# Nanobody mutations against a DUF4351 domain-containing protein

The target is a DUF4351 domain-containing protein from Mycobacteriales.

Target sequence: MTTAERIEARGEARGEARGLATALLQVLTFKFGRPPAWVANQVRLAPAAQVVEWTTLALSSATLEDVFTEPVVEGSASG

Starting nanobody, numbered sequentially rather than by an antibody scheme: QVQLVESGGGLVQAGGSLRLSCAASGSVSSISAMGWYRQAPGKQRDFLAVILSDGIAFYADSVKGRFTISRDNAKNTAYLQMNSLKVEDTAVYYCAALLSYRSDYAYWGQGTQVTVSS

Modelled complex:
């Protein structure tokens, strides 16, 4: 595989992931309302396979929290 | 402002097919997604399918393989082809649309009844 072919394949994969992310965010908005910013950010940065998995979960889940777990923030330990 | 009108519902025997239509009017050039939901009496509203303006579509597991969503952007219309219908598909079917600049607000149609008899 040439360098040009690797660059082109990466560009195509990112284009597909961006389209899938847009679709997922619209499904989430339809089903649960506007998603929190941290959800939207994760979705926009994720590879296509992860977005497909989230879409599958969102289509069958009752709540947004069934699909996405808010990241643990260091320094927010119990106390 | 967008208005959505569903049509194509009715009575059909189990195993049969129906095609629903959802015609959008108003500020339709900014519609980014159109989708379908259904609600049976006493149950929560179920997501069925969504299609983007570029034709990418997603389906709920309960209807995957039996239902197909499509859209005709020139007519600003989405379609839901429903095959192999089952009694449990009986519900009011709703169309919804999102605008590209207002992804946090969905416009909804009035619904069309689909009744599947055995």
């Amino acid at each position: 595989m040439t360098t040009a072919e690797r660059i082109e394949a990466r560009g195509e994969a990112r284009g597909e992931a961006r389209g899938l992310a847009t679709a997922l965010l619209q499904v989430l908005t339809f089903k649960f309302g506007r998603p929190p910013a941290w959800v939207a950010n994760q979705v926009r940065l994720a590879p296509a396979a992860q977005v497909v998995e989230w879409t599958t979960l969102a289509l069958s889940s009752a709540t947004l929290e069934d699909v996405f777990t808010e990241p643990v923030v260091e320094g927010s330990a119990s106390g | 402002q967008v208005q959505l009108v569903e049509s194509g519902g009715g009575l059909v025997q189990a195993g049969g097919s129906l095609r629903l239509s959802c015609a959008a009017s108003g500020s339709v050039s900014s519609i980014s997604a159109m989708g379908w939901y259904r609600q049976a009496p006493g149950k929560q509203r179920d997501f069925l399918a969504v299609i983007l303006s570029d034709g990418i579509a997603f389906y709920a597991d309960s209807v995957k393989g039996r239902f197909t969503i499509s859209r005709d952007n020139a007519k600003n219309t989405a379609y839901l082809q429903m095959n192999s219908l089952k009694v449990e598909d009986t519900a009011v079917y709703y169309c919804a649309a999102l605008l590209s600049y207002r992804s946090d607000y969905a416009y909804w149609g009035q619904g069309t009844q689909v009744t599947v008899s055995s």

All structures and binding changes here are computed, not measured, with each outcome reflecting how a structure prediction model scores that variant's interface.

## Leu52→Asp

What happens when Leu52 in the nanobody's CDR2 becomes aspartate?

Result: The mutation is predicted to impair binding, so the starting design remains the current lead. Leu52 rests against target Ala23 and Gln26, whereas the aspartate candidate cannot be placed reliably. A charged group is probably a poor partner for alanine's methyl group and the nonpolar stem of glutamine.

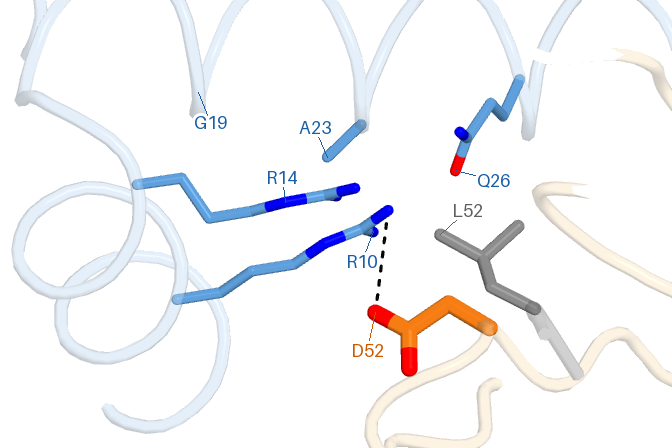
Leu52→Asp is shown with the old side chain in gray, the new one in orange, and target residues including Gly19, Ala23 and Gln26 in blue. Throughout, dashed lines are the polar contacts of just the one model drawn; the discussion ignores those that don't recur across predictions.

## Leu98→Tyr

How does a tyrosine fare in place of Leu98 in CDR3?

Result: This candidate is inferior by the score and is set aside. Leu98 lies against target Gln26, Thr29 and Phe30, neighbors on one helix. With tyrosine the modelled complex becomes uncertain, perhaps because a long, rigid ring cannot follow that surface as leucine does.

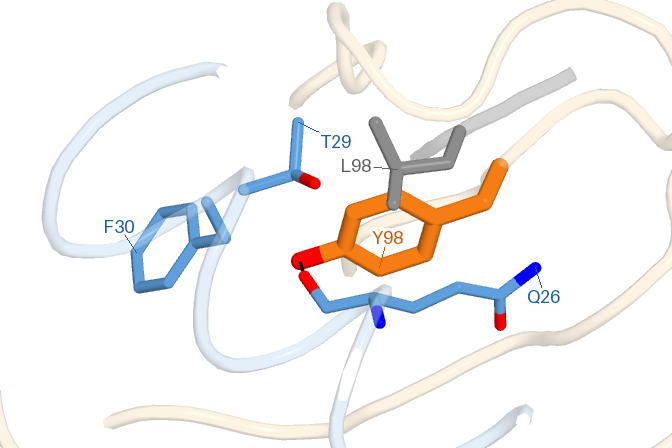
Leu98→Tyr appears beside target Gln26, Thr29 and Phe30.

## Leu98→Phe

What about phenylalanine, the same ring without a hydroxyl, at nanobody position 98?

Result: It too gives a predicted loss, and Leu98 stays. No dependable arrangement replaces leucine's contacts with target Gln26, Thr29 and Phe30. Since both aromatics fall behind, the ring's size or shape is a likelier cause than tyrosine's hydroxyl.

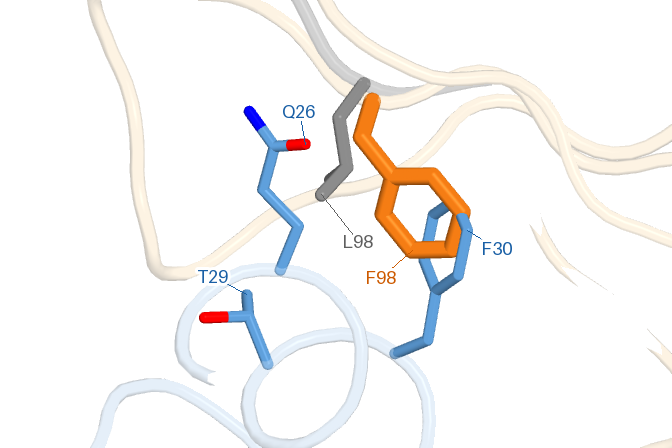
Leu98→Phe is laid onto the earlier design's pose, near target Gln26, Thr29 and Phe30.

## Ser32→Tyr

What follows from exchanging Ser32 in CDR1 for tyrosine?

Result: Binding is predicted to be impaired, and the current lead is unchanged. Serine only grazes target Gln26. Tyrosine could reach farther, but this candidate has no convincing placement, which suggests that the ring is hard to accommodate.

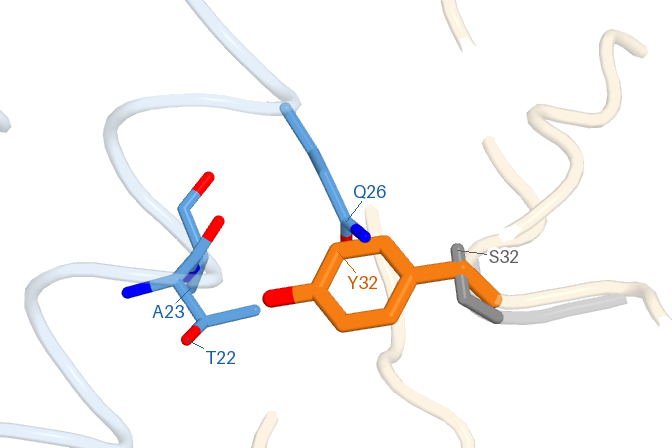
Ser32→Tyr is overlaid on the earlier pose with target Thr22, Ala23 and Gln26.

## Gly35→Leu

How does the prediction respond when Gly35 in CDR1 acquires a leucine side chain?

Result: The outcome is a predicted loss, so glycine is retained. Gly35 makes marginal contact with target Phe30, and with leucine the binding geometry is unresolved. Having no side chain here may leave space for the target's ring or for neighboring nanobody residues.

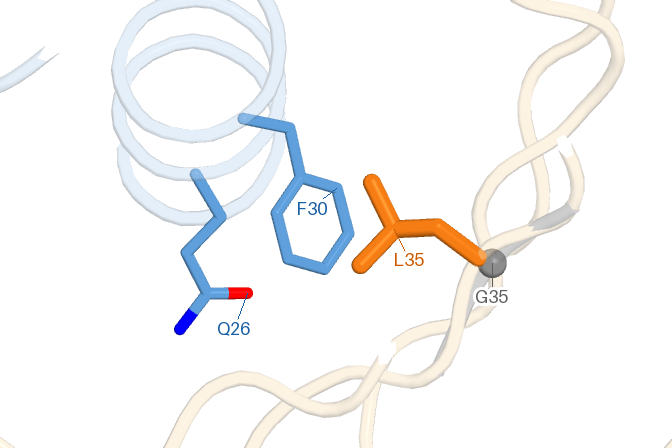
Gly35→Leu is superimposed on the earlier pose beside target Gln26 and Phe30.

## Ser32→Leu

What does leucine do in place of Ser32 in CDR1?

Result: It is predicted to improve binding, and this candidate becomes the current lead. Leu32 settles against target Gln26, which serine only brushed. Leucine may meet the glutamine's carbon stem without demanding as much room as tyrosine. The gain comes despite two lost contacts: the hydrogen bond from nanobody Tyr37 to the backbone of target Lys31, and the packing of nanobody Leu98 against target Phe30.

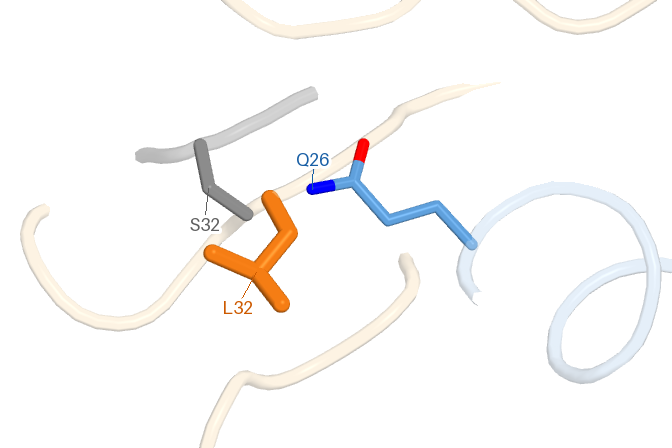
Ser32→Leu is shown next to target Gln26.

## Ser103→Gly

With Leu32 carried forward, what is the effect of turning Ser103 in CDR3 into glycine?

Result: By the score, the candidate is inferior to the current lead and is dropped. Ser103 only skims target Thr29, yet the glycine version cannot be positioned with confidence. So faint a contact does not explain the loss, though added loop flexibility might.

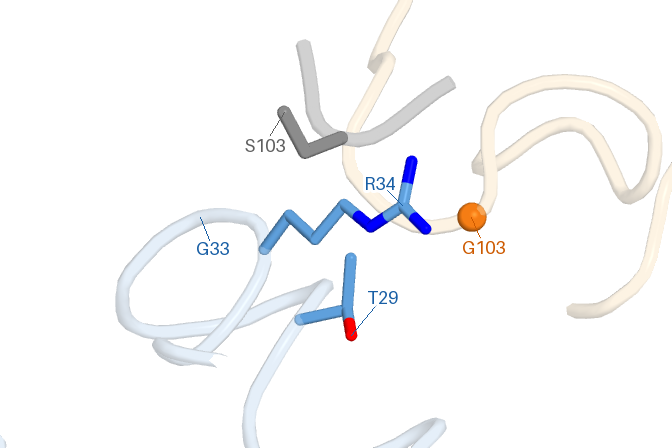
Ser103→Gly is laid onto the earlier pose with target Thr29, Gly33 and Arg34.

## Val50→Leu

What happens when Val50 in CDR2 grows by one carbon to leucine?

Result: A predicted loss follows, and valine stays. Val50 sits against target Phe30, while the leucine candidate yields no trustworthy complex. Both side chains are hydrophobic, so the difference probably lies in how their length and branching fit beside the ring.

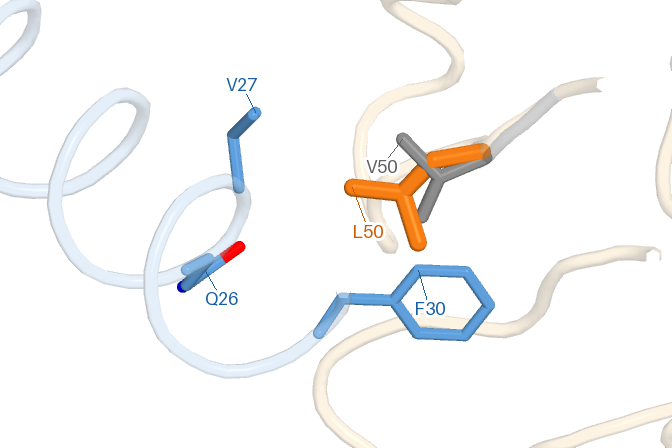
Val50→Leu is overlaid on the earlier pose near target Gln26, Val27 and Phe30.

## Ala96→Arg

How does arginine fare as a replacement for Ala96 in CDR3?

Result: It brings a large predicted gain, and the current lead now carries both Leu32 and Arg96. Alanine simply contacts target Phe30. Arginine keeps that contact and adds a hydrogen bond to the Phe30 backbone. Its chemistry plausibly suits both jobs, since the carbon stem can lie along a ring while the guanidinium tip donates to a carbonyl near the end of a helix.

The surroundings adjust too. Nanobody Ala33 and Leu98 gain packing with target Phe30, while Leu98 leaves target Gln26 and nanobody Tyr37 gives up its own hydrogen bond to the Phe30 backbone.

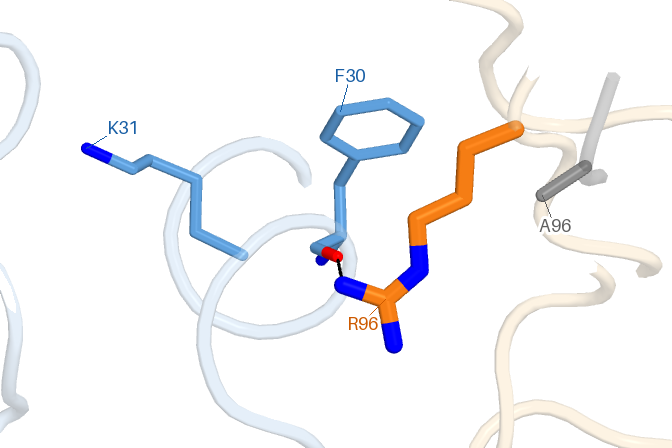
Ala96→Arg appears with target Phe30 and Lys31.

## Arg96→Thr

What changes if nanobody Arg96 becomes threonine, a compact polar residue?

Result: The candidate is far inferior by the score, so Arg96 is kept. Thr96 still touches target Phe30 but makes no hydrogen bond to its backbone. Nanobody Ala33 also loses that residue, although Leu32 regains packing with target Gln26. Alanine and threonine both trail arginine, which suggests that reaching the backbone matters beyond contact alone.

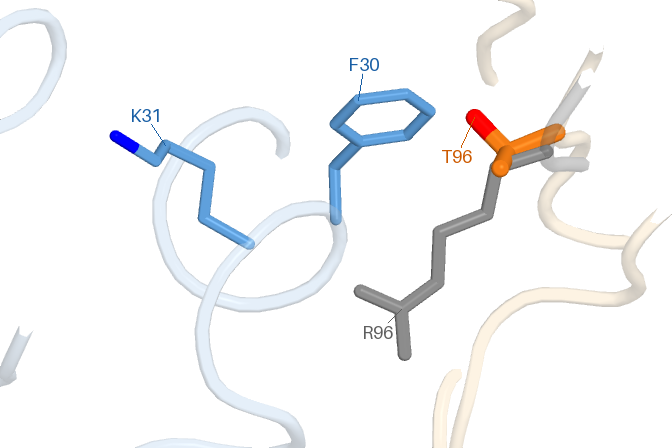
Arg96→Thr is shown beside target Phe30 and Lys31.

## Leu52→Phe + Arg96→Val

What comes of pairing phenylalanine at CDR2 position 52 with valine at CDR3 position 96?

Result: Together they are predicted to impair binding greatly, and neither is adopted. In the current lead, Leu52 covers target Ala23 and Gln26, and Arg96 both contacts and hydrogen-bonds to target Phe30. The double mutant has no reliable placement. Valine's side chain cannot donate that bond, and phenylalanine may crowd the helix, but their effects cannot be separated here.

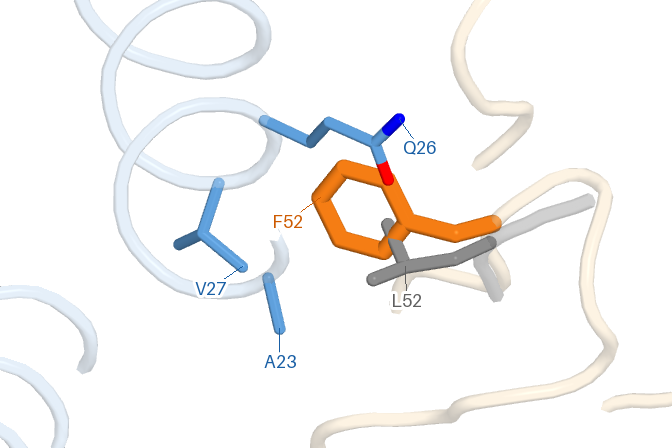
Leu52→Phe is superimposed on the earlier pose with target Ala23, Gln26 and Val27.

## Phe58→Gly

How does the design respond to glycine in place of Phe58 in CDR2?

Result: The predicted loss is large, and Phe58 remains. Its ring spans target Val27, Thr55 and Leu59, a mostly nonpolar patch. With glycine the nanobody shifts, Gly58 forms a backbone hydrogen bond to target Thr3, and nanobody Leu52 loses target Gln26. The ring seems to be an anchor that the new bond cannot replace.

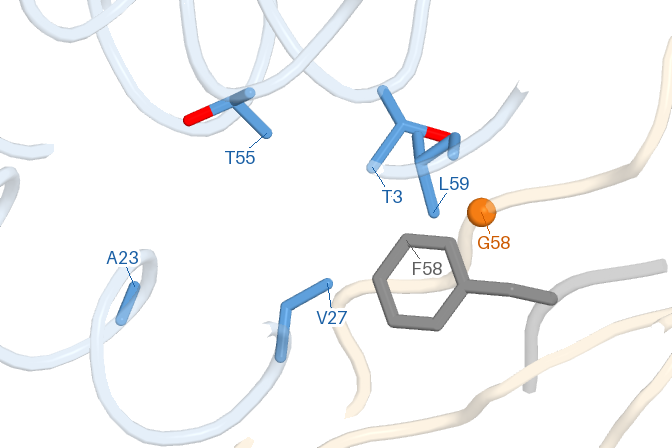
Phe58→Gly is drawn with target Thr3, Ala23, Val27, Thr55 and Leu59.

## Ala33→Asp

What is the effect of substituting aspartate for Ala33 in CDR1?

Result: The mutation is predicted to impair binding and is not carried forward. Both alanine and aspartate lie against target Phe30, so the contacts alone do not account for the difference. One possibility is the cost of stripping water from a carboxylate beside a nonpolar ring.

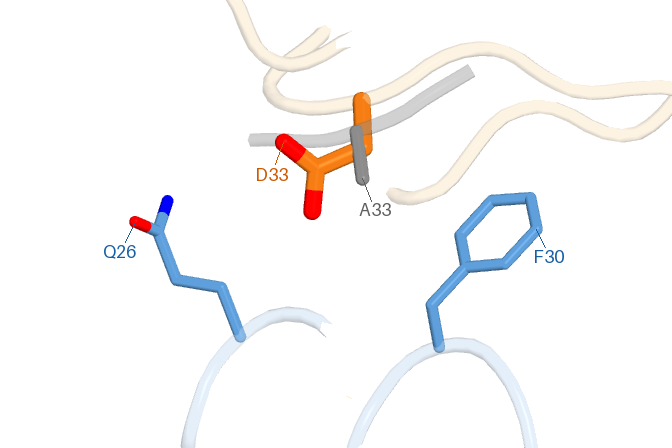
Ala33→Asp appears near target Gln26 and Phe30.

## Leu52→Tyr

How does tyrosine compare with Leu52 in CDR2 when Arg96 is left in place?

Result: Tyrosine is far inferior by the score, and leucine is retained. Leucine's fit against target Ala23 and Gln26 gives way to an uncertain complex. Here the loss belongs to position 52 alone, and it may reflect too little room for a ring against the helix.

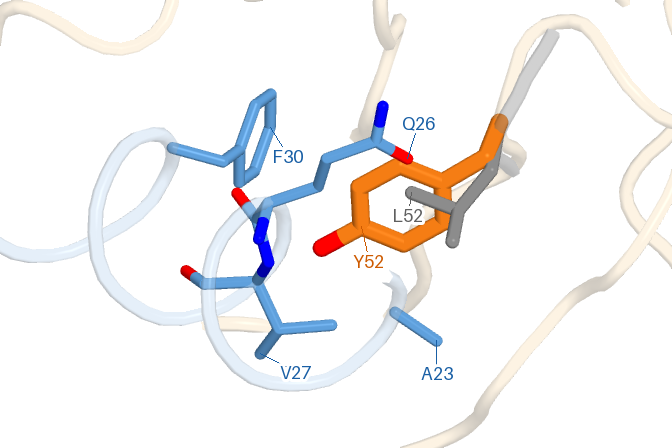
Leu52→Tyr is laid onto the earlier pose beside target Ala23, Gln26, Val27 and Phe30.

## Leu52→Trp

What does tryptophan do at the same CDR2 position?

Result: It produces another large predicted loss, leaving the current lead as it is. Where leucine meets target Ala23 and Gln26, the model finds no convincing fit for tryptophan. Taken with aspartate and tyrosine, this points to a site that prefers a medium-sized aliphatic side chain.

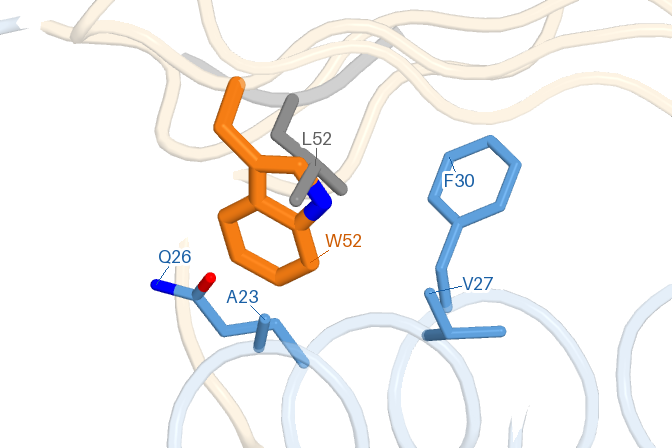
Leu52→Trp is shown with target Ala23, Gln26, Val27 and Phe30.

## Tyr59→Ile

What happens when the nanobody's Tyr59, in CDR2, becomes isoleucine?

Result: This candidate is inferior by the score, so tyrosine stays. Either side chain makes only glancing contact with the target's Leu59, which leaves the outcome unexplained by the interface. Tyrosine might help support the nanobody's own structure next to Phe58.

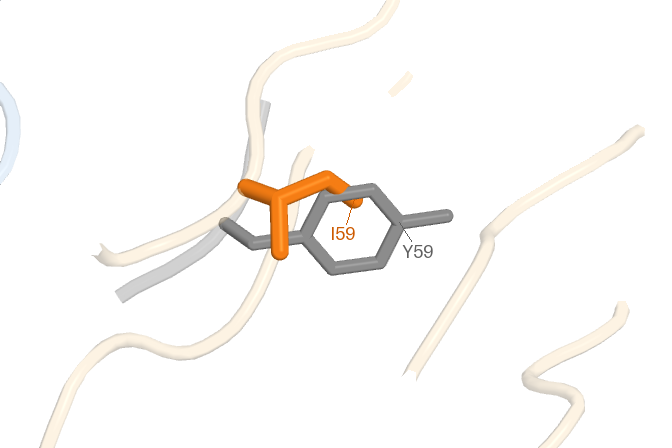
Tyr59→Ile is shown with no target residue close enough to be drawn.

## Ala33→Leu

How does an uncharged leucine fare in place of Ala33 in CDR1?

Result: Binding is predicted to be greatly impaired, and alanine is kept. Its methyl group nestles against target Phe30, whereas the leucine candidate cannot be seated reliably. Since charged and nonpolar replacements both lose ground, limited space is a reasonable shared explanation.

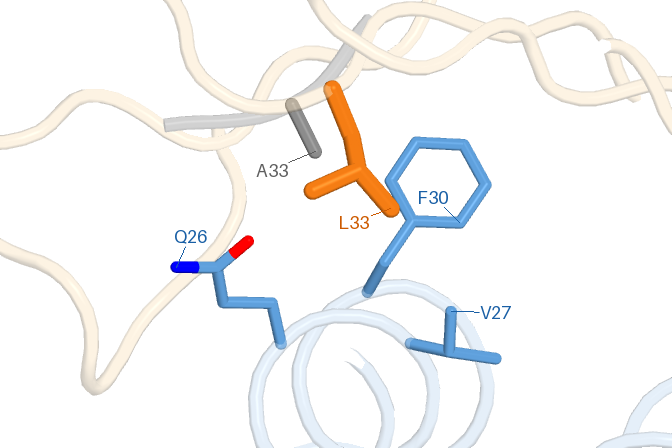
Ala33→Leu appears beside target Gln26, Val27 and Phe30.

## Leu32→Ser + Arg102→Ser

What follows when Leu32 in CDR1 returns to serine and Arg102 in CDR3 also becomes serine?

Result: The pair is superior by the score, and this candidate becomes the current lead. Beforehand, Leu32 only brushes target Gln26 and Arg102 has no lasting contact with the target. Afterward, Ser32 has no persistent target partner, but the backbone of Ser102 hydrogen-bonds to target Arg34. Nanobody Asp104 also gains a hydrogen bond to the Arg34 backbone.

Removing a bulky positive side chain may let CDR3 approach the target's arginine. The mutations arrive together, however, so neither can take the credit alone.

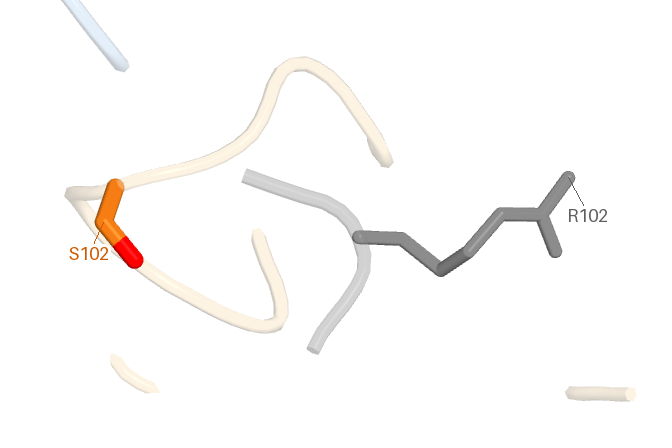
Arg102→Ser is shown with the old nanobody laid onto the new pose and no target residue near enough to be drawn.

## Asp104→Gln

What does exchanging Asp104 in CDR3 for neutral glutamine do?

Result: Predicted binding is essentially unchanged, and the current lead keeps aspartate. Both residues hydrogen-bond to the backbone of target Arg34, and glutamine also rests against that residue, to no evident benefit. Although Asp104 forms a salt bridge with Arg34 in the starting design, its negative charge appears dispensable in this setting.

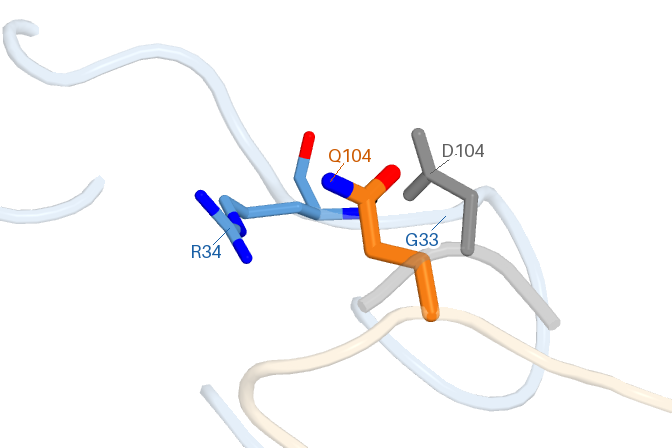
Asp104→Gln is drawn with target Gly33 and Arg34.

## The final design

The best design overall is the candidate produced by Leu32→Ser + Arg102→Ser. Because position 32 is back to serine, it differs from the start only by Ala96→Arg + Arg102→Ser. It is far superior to the start by the score, and its interface is modelled with confidence.

Final sequence: QVQLVESGGGLVQAGGSLRLSCAASGSVSSISAMGWYRQAPGKQRDFLAVILSDGIAFYADSVKGRFTISRDNAKNTAYLQMNSLKVEDTAVYYCRALLSYSSDYAYWGQGTQVTVSS

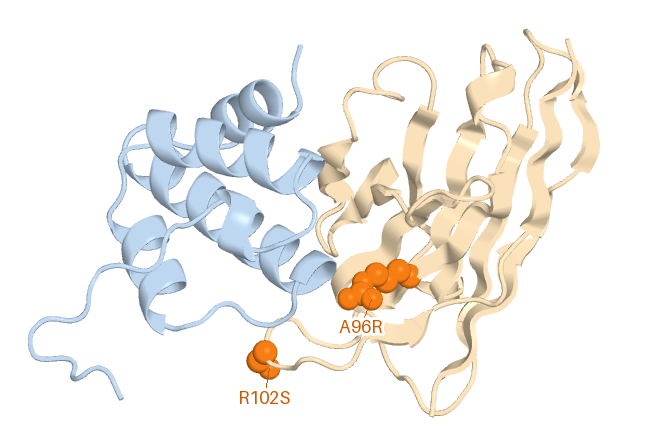
The whole final complex shows the target in pale blue and the nanobody in pale orange, with side chains that differ from the start as orange spheres.

## What this target wants from a binder

The predictions favor a close-fitting pocket around target Phe30, lined by nanobody Ala33, Val50, Arg96 and Leu98 together with framework residues Tyr37 and Phe47. The clearest predicted gain comes from arginine at position 96, which both contacts Phe30 and hydrogen-bonds to its backbone. Around it, the preferred nanobody residues are small at 33 and 35, valine at 50 and leucine at 98.

On the neighboring helical surface, they favor an aliphatic Leu52 against target Ala23 and Gln26, and an aromatic Phe58 across target Ala23, Val27, Thr55 and Leu59. Nanobody Phe47 adds contact with target Lys31 and Leu59, and Tyr101 with target Gln26. CDR3 engages target Arg34 through hydrogen bonds from Ser102 and position 104, where aspartate and glutamine serve about equally.

In the nanobody, the predictions argue against enlarging positions 33, 35 or 50, placing aromatic rings at 52 or 98, putting aspartate at 33 or 52, shortening Arg96 or stripping away the Phe58 side chain. They also disfavor tyrosine at 32, isoleucine at 59 and glycine at 103, so a residue that hardly meets the target is not necessarily free to change.